# Fitting a minibinder to a helix, a strand and a phenylalanine

A phenylalanine on one of the target's helices offers its aromatic ring to a binder, at a site that also includes a short strand and several charged side chains. The target is a dinitrogenase iron-molybdenum cofactor biosynthesis domain-containing protein from Thermotogae, and the design is a 63-residue minibinder that meets it with two helices.

Target sequence: MMKIAFGTKDGVHLNDEHFGHSELYVVYEYDGENFKKVEEIKNPYAETHMHAKVEEILEFLGHCKVWVGLSMGKGSMIKLDKLGYKPIIVESETVEDAMEELRFILAGEVEE

Starting binder: RRKKMTKEEKKEKIIKYMFNYVRRFIEKLEEDDDDDDDEDNEEIAKLFLRYLESLLKLLIKLQ

Backbone model:
Amino acid sequence: MMKIAFGTKDGVHLNDEHFGHSELYVVYEYDGENFKKVEEIKNPYAETHMHAKVEEILEFLGHCKVWVGLSMGKGSMIKLDKLGYKPIIVESETVEDAMEELRFILAGEVEE
Amino acid sequence: RRKKMTKEEKKEKIIKYMFNYVRRFIEKLEEDDDDDDDEDNEEIAKLFLRYLESLLKLLIKLQ
Repeated sequence: MMKIAFGTKDGVHLNDEHFGHSELYVVYEYDGENFKKVEEIKNPYAETHMHAKVEEILEFLGHCKVWVGLSMGKGSMIKLDKLGYKPIIVESETVEDAMEELRFILAGEVEE
Repeated sequence: RRKKMTKEEKKEKIIKYMFNYVRRFIEKLEEDDDDDDDEDNEEIAKLFLRYLESLLKLLIKLQ
């Protein structure tokens, strides 16, 4: 079972800027078939920074190995990958549609 | 009642996602990104190609 963090505006719609500018991160557990929402985390840097850096986001999303958004900085994606995280850019505008896309992207990578 | 996809529907979605990822990859490479290191384009290309490879392998399994 893996934890997946979605960068959102409002818990339903994915943030359309860089992942670090999300207002609310929503965390789901995925077992290869079902998604279960387990957490919502308000971005502690939303009001104080133009964008949070990977290191700052890791303070509250370090337990989520998959990070999903519409956009991420190139350096951030590379850094996450090197740290063992899976940064995924999707085309879906909502968390629900993004979950359907993730079923295909993650098909071979779900641990039992 | 659970929603199930046919083999043909799965193939169509995989192909769509592959095209979307190619488009996103091209957009990421074309960004005028003075704030990120320019050598990052090679590393980001490897990352996107790895995801495309995963989708392609899934498509091949459905053949």

Every structure and binding effect here is computed, and none is measured. Each candidate makes replacements in the template, meaning the best binder so far, and is compared with it. Replaced residues always belong to the binder.

## 1. Arg2→Glu and Tyr17→Asn

Arg2, in a loop, forms a salt bridge with target Glu33. Tyr17, on helix 1, rests against target Glu101 and Phe104. Would these replacements hurt how the binder sticks?

Prediction: Yes, they are expected to hurt, so the template stays. No reliable bound arrangement emerges. Losing the aromatic ring or placing a negative charge near target Glu33 could each be responsible.

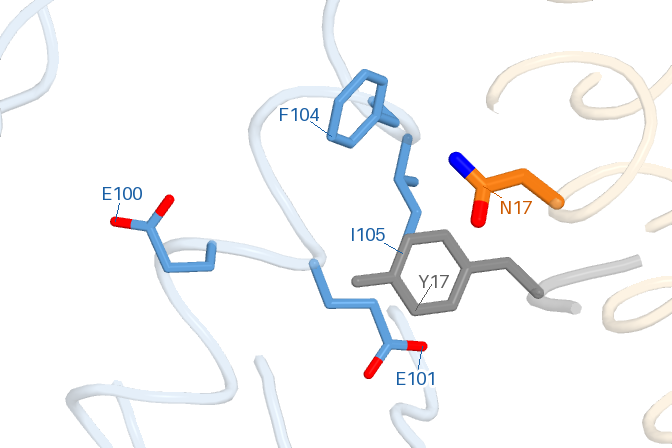
Tyr17→Asn near target Glu101 and Phe104, with the old side chain in gray, the new one in orange and target residues in blue. These views use one predicted model apiece and draw its polar contacts as dashes; some don't hold up in repeat predictions, and the text doesn't count them.

## 2. Glu43→Gln and Ile44→Gln

Both helix 2 residues touch target Ile78, and Ile44 also reaches target Lys74 and Met77. Do two glutamines leave affinity intact?

Prediction: No, computed affinity drops, and the template is unchanged. The binder cannot be placed with confidence. A polar amide may suit this greasy patch less well than isoleucine, though neither replacement is tested alone.

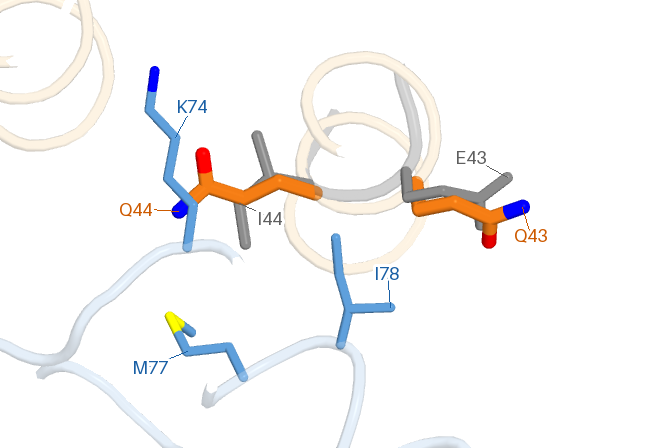
Ile44→Gln and Glu43→Gln beside target Lys74, Met77 and Ile78.

## 3. Tyr51→Ile, Lys57→Arg and Lys61→Arg

On helix 2, Tyr51 hydrogen-bonds to the backbone of target Pro87 and leans on neighbouring Ile88. Neither lysine has a lasting contact. True or false: this candidate would outperform the template.

Prediction: True, it should bind better, and all three replacements carry forward. Ile51 meets target Ile105, Arg57 grazes target Gly108, and Arg61 hydrogen-bonds to the backbone of target Ala107. The hydrophobic pairing and arginine's longer reach may both help, even as binder Arg24 loses its salt bridge to target Glu91.

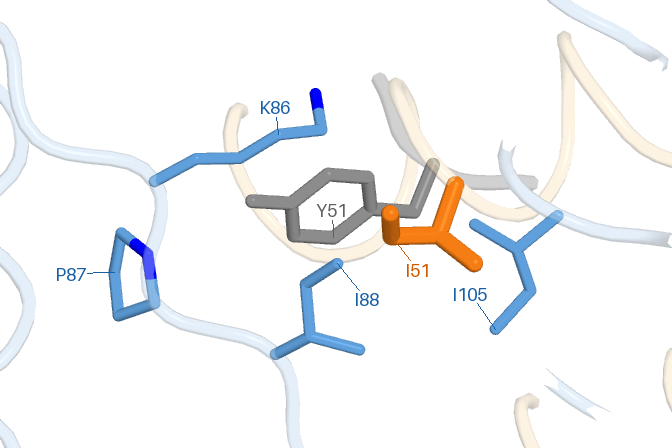
Tyr51→Ile among target Pro87, Ile88 and Ile105.

## 4. Asn20→Phe and Ser54→Gly

Asn20, on helix 1, touches and hydrogen-bonds to target Glu91, while Ser54, on helix 2, sits against target Gly108. Would replacing them hurt binding?

Prediction: No, it should actually help, and both join the template. Phe20 spreads across target Ile89, Val90 and Glu91, while Gly54 only brushes target Gly108. The ring plausibly buries more of the strand's nonpolar surface, but its contribution cannot be separated from the glycine's.

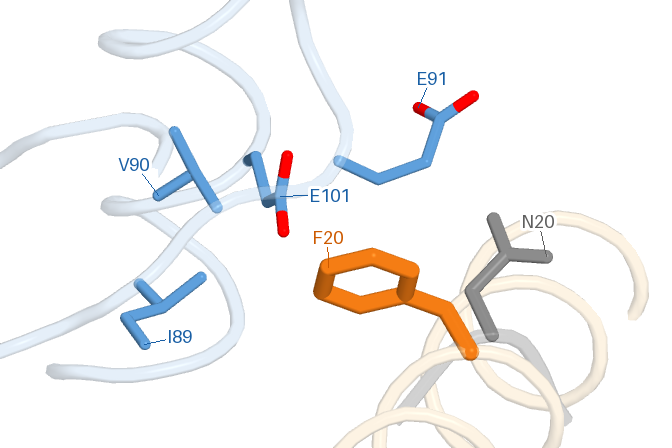
Asn20→Phe beside target Ile89, Val90 and Glu91.

## 5. Asn41→Phe

Asn41, on helix 2, hydrogen-bonds to target Lys74. Does phenylalanine here leave affinity intact?

Prediction: Yes, modelled affinity is about the same, so the template keeps asparagine. Phe41 finds no steady partner, while binder Leu47 picks up target Pro87. The hydrogen bond appears dispensable.

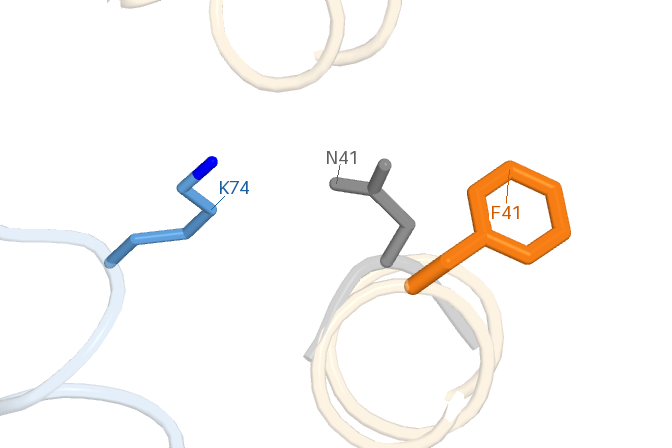
Asn41→Phe near target Lys74.

## 6. Tyr21→Pro and Asp33→Glu

Tyr21, on helix 1, contacts target Ile89 and Ile105 and hydrogen-bonds to the target's Glu101 and Ile89 backbone. Asp33, in a loop, skims target Lys74. True or false: this pair would beat the template.

Prediction: False, it is predicted to bind far worse and is dropped. No trustworthy complex results. Proline is the likelier culprit, since it lacks the backbone hydrogen a helix needs and cannot make tyrosine's side-chain hydrogen bonds, but it is not tested alone.

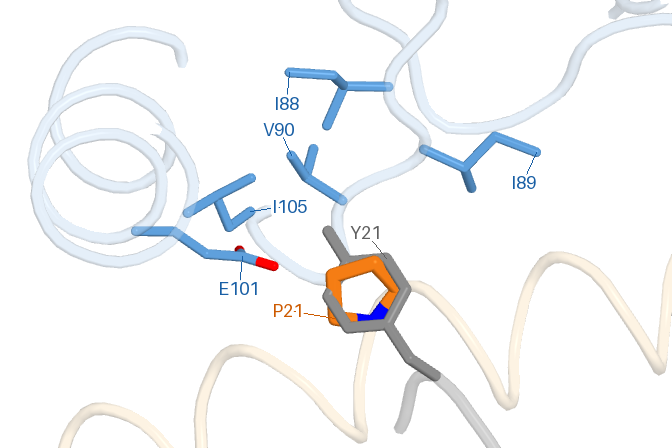
Tyr21→Pro facing target Ile89, Glu101 and Ile105.

## 7. Leu55→Val

Leu55, on helix 2, presses against target Phe104. Would valine hurt the binder's grip?

Prediction: Yes, the predicted loss is large, and leucine stays. Val55 hardly reaches target Phe104 and Ile105, and binder Leu58 loses contact with target Gly108. Valine is shorter and less comfortable in a helix, so it probably loosens the packing around the ring.

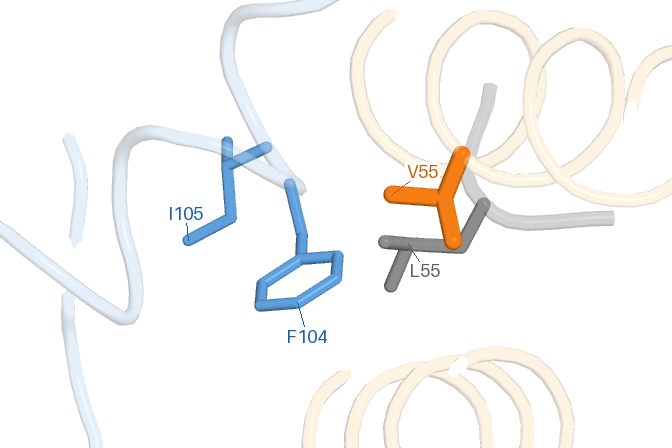
Leu55→Val beside target Phe104 and Ile105.

## 8. Arg1→Ser and Leu47→Ile

Arg1, at the chain's tip, has no stable target contact. Leu47, on helix 2, lies against target Met77 and Asp81. Do these replacements leave affinity where it is?

Prediction: No, computed affinity actually increases, making this the new template. Ile47 keeps the same partners, Ser1 has none, and binder Arg61 now touches target Glu112. These contacts do not clearly explain the gain or assign it to either replacement.

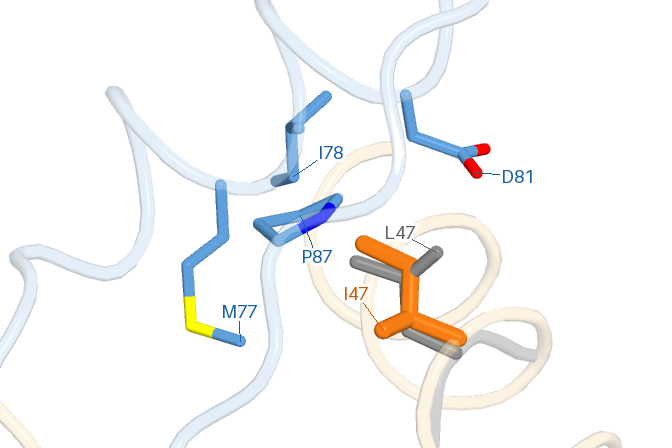
Leu47→Ile among target Met77, Ile78, Asp81 and Pro87.

## 9. Tyr21→Met and Arg24→Met

Both helix 1 residues touch target Ile89. Tyr21 also hydrogen-bonds to that residue's backbone and engages target Glu101 and Ile105. True or false: two methionines would outperform the template.

Prediction: False, the two should roughly tie, so neither is kept. Met24 still rests on target Ile89, but Met21 only grazes it. Binder Tyr17 takes over the backbone hydrogen bond and the contact with target Ile105, which may offset the loss.

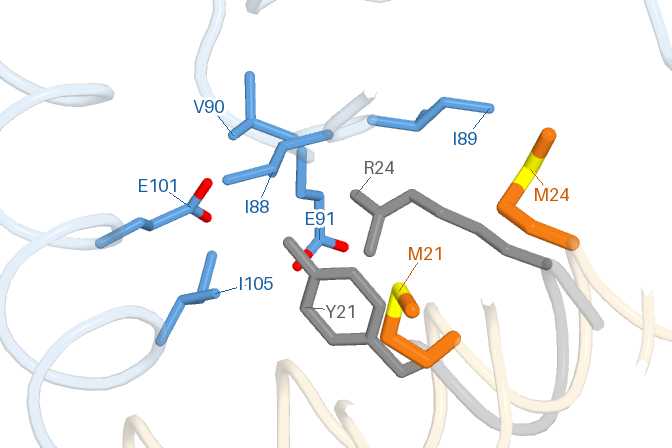
Tyr21→Met and Arg24→Met near target Ile89, Glu101 and Ile105.

## 10. Lys28→Leu and Ile44→Tyr

Lys28, on helix 1, makes backbone-mediated hydrogen bonds with target Met72 and Lys74 and lies along the latter. Ile44 touches target Lys74 and Met77. Would these replacements hurt binding?

Prediction: No, there is likely no real effect, and the template stands. Leu28 scarcely meets target Lys74, while Tyr44 covers target Lys74, Met77 and Ile78. Binder Arg57 gains a salt bridge to target Glu111. Gains and losses may cancel.

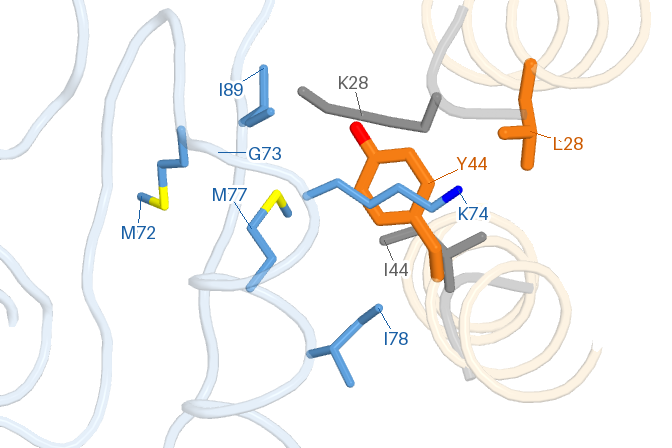
Ile44→Tyr and Lys28→Leu around target Met72, Lys74, Met77 and Ile78.

## 11. Tyr21→Gln

Tyr21 still bridges the target's strand and helix, from Ile89 to Glu101 and Ile105. Does glutamine leave affinity unchanged?

Prediction: No, predicted affinity rises, and Gln21 enters the template. It retains only the hydrogen bond to the backbone of target Ile89. Elsewhere, binder Lys16, Ile51 and Leu55 gain contacts with target Glu91, Ile88 and Ile105, respectively. A slimmer side chain that preserves the bond may let its neighbours settle closer.

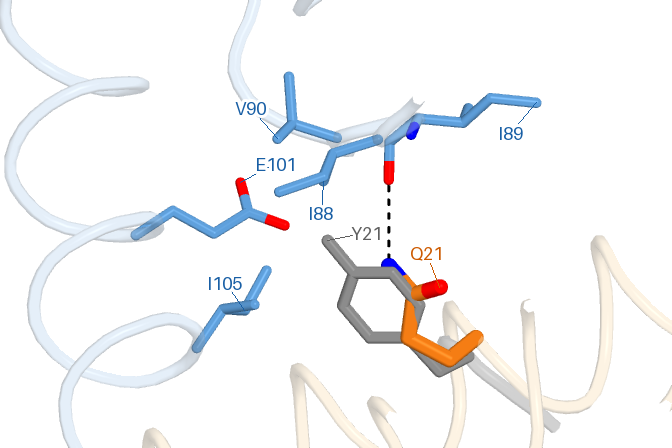
Tyr21→Gln facing target Ile88, Ile89, Glu101 and Ile105.

## 12. Ile14→Ala, Lys28→Arg and Glu43→Lys

Ile14, on helix 1, touches target Phe104, and Lys28 holds target Met72 and Lys74. Glu43 meets target Ile78 and Lys82, close to the target's similarly charged Asp81. True or false: this trio would outperform the template.

Prediction: False, it is expected to underperform and is set aside. Ala14 and Arg28 keep their partners, but Lys43 retains only target Ile78, and binder Arg57 and Leu58 let go of target Gly108. Repulsion between Lys43 and target Lys82 is one possible cause.

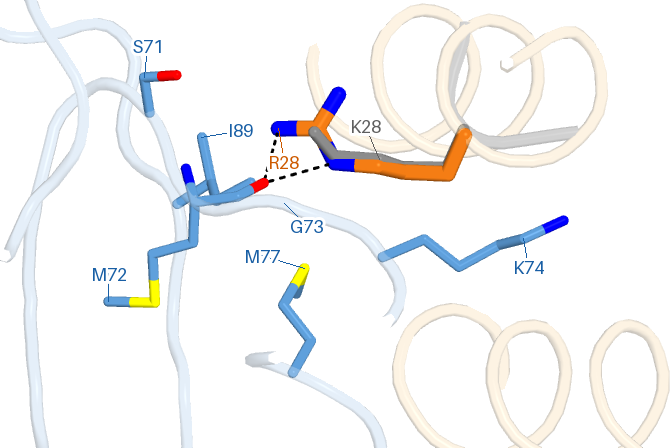
Lys28→Arg beside target Met72, Gly73 and Lys74.

## 13. Arg2→Ile and Glu43→Asp

Arg2 now has no steady partner, while Glu43 rests on target Ile78 and Lys82. Would these replacements weaken binding?

Prediction: No, little change is expected, and the template is retained. Ile2 stays unengaged, while Asp43 touches target Ile78 and forms a salt bridge with target Lys82. That bridge may earn little because water competes for both charges.

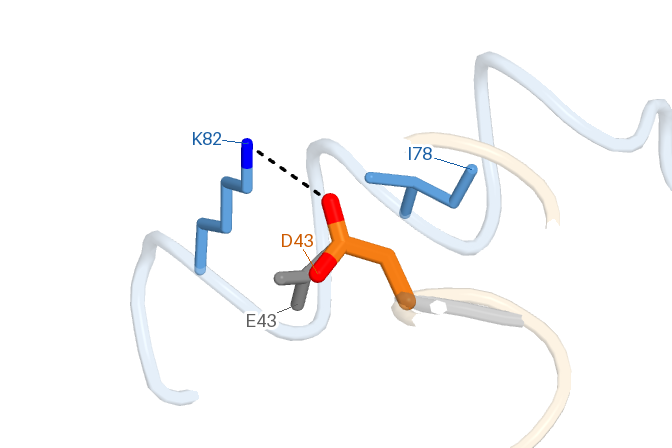
Glu43→Asp next to target Ile78 and Lys82.

## 14. Leu29→Glu

Leu29, on helix 1, makes only glancing contact with target Lys74. Does glutamate leave affinity intact?

Prediction: No, modelled affinity falls, so leucine remains. Glu29 settles against target Lys74, but binder Lys28 loses its hold on target Met72 and Lys74. The new charge seems to disrupt more than it adds.

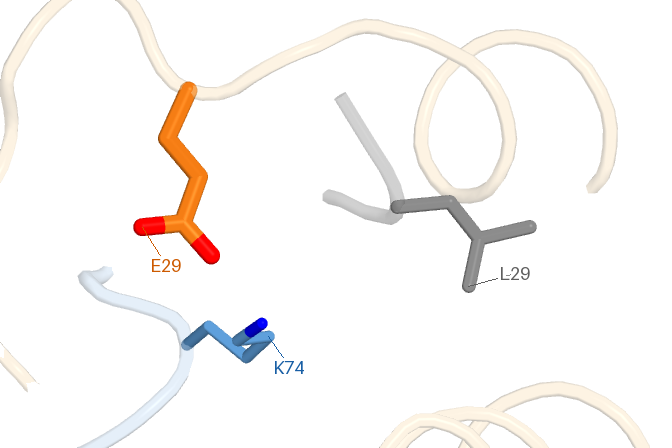
Leu29→Glu near target Lys74, with the old binder overlaid on the new pose.

## 15. Ile14→Ala

Ile14, which leans on target Phe104, is now replaced alone. True or false: alanine would outperform the template.

Prediction: False, a tie is expected, and isoleucine stays. Ala14 still reaches the ring, so bulk seems unnecessary here. The same contacts with target Gly108 disappear as in candidate 12, suggesting that the earlier decline involves Lys28→Arg, Glu43→Lys or both.

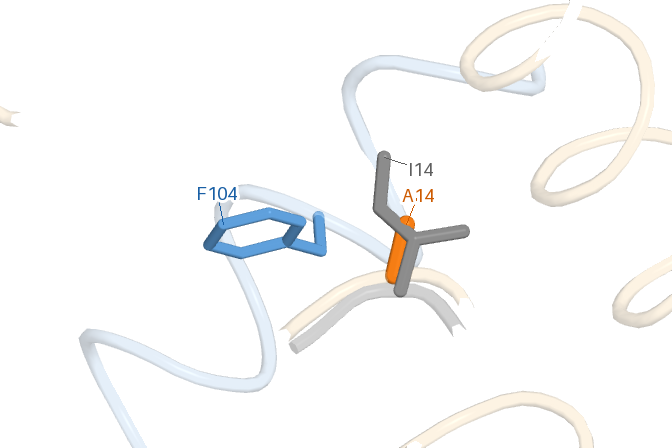
Ile14→Ala beside target Phe104.

## 16. Ile47→Phe

Ile47, on helix 2, sits among target Met77, Asp81 and Pro87. Would phenylalanine hurt how the binder sticks?

Prediction: Yes, it is predicted to hurt and is not adopted. Phe47 keeps target Met77 and Pro87, but binder Ile51 loses target Ile88 and Ile105. The larger ring may prop the next helical turn away from the target.

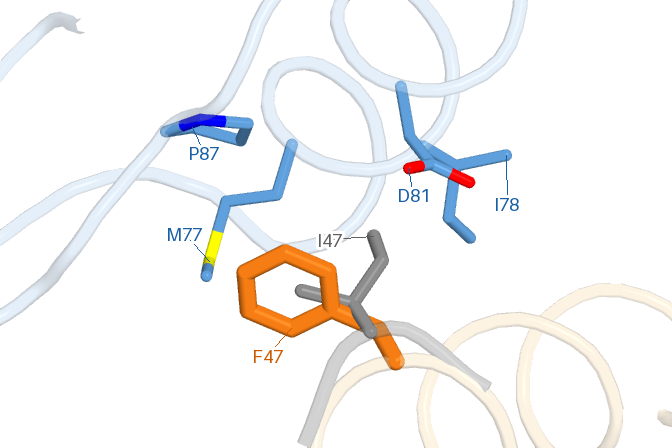
Ile47→Phe among target Met77, Asp81 and Pro87.

## What this target wants

The best design is candidate 11, predicted to bind far better than the start, with a confidently modelled interface. It carries Arg1→Ser, Asn20→Phe, Tyr21→Gln, Leu47→Ile, Tyr51→Ile, Ser54→Gly, Lys57→Arg and Lys61→Arg.

Final binder: SRKKMTKEEKKEKIIKYMFFQVRRFIEKLEEDDDDDDDEDNEEIAKIFLRILEGLLRLLIRLQ

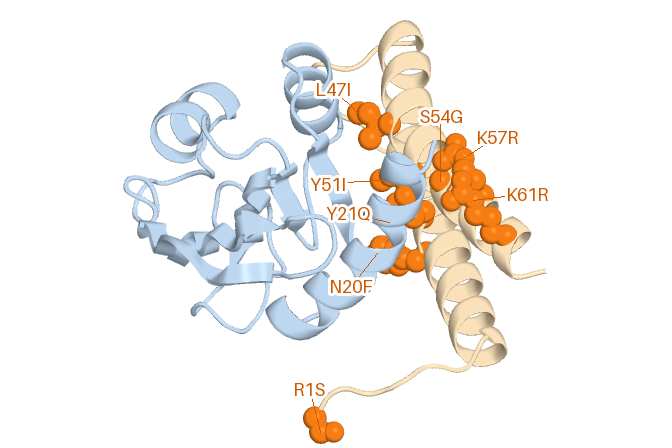
The final complex, with the target in pale blue, the binder in pale orange and side chains that differ from the start as orange spheres.

The predictions favor a hydrophobic cradle around target Phe104 and Ile105, built from binder residues including Tyr17, Ile51, Leu55 and Leu58. Leucine at 55 has the clearest support, while position 14 tolerates alanine.

Along the target's strand, they favor glutamine at binder position 21, hydrogen-bonded to the backbone of target Ile89, with Phe20 alongside. Near target Met77, they favor isoleucine over phenylalanine at binder position 47 and a largely nonpolar side chain at 44. The gains with Phe20, Ile47 and Ile51 all come in combination with other replacements.

The predictions argue against shortening binder Leu55 to valine, putting a bulky ring at 47 or adding glutamate at 29. Less directly, they discourage proline at 21, asparagine at 17, glutamine at 44 and lysine at 43. Overall, they favor snug packing and a well-placed backbone hydrogen bond over extra charge pairs.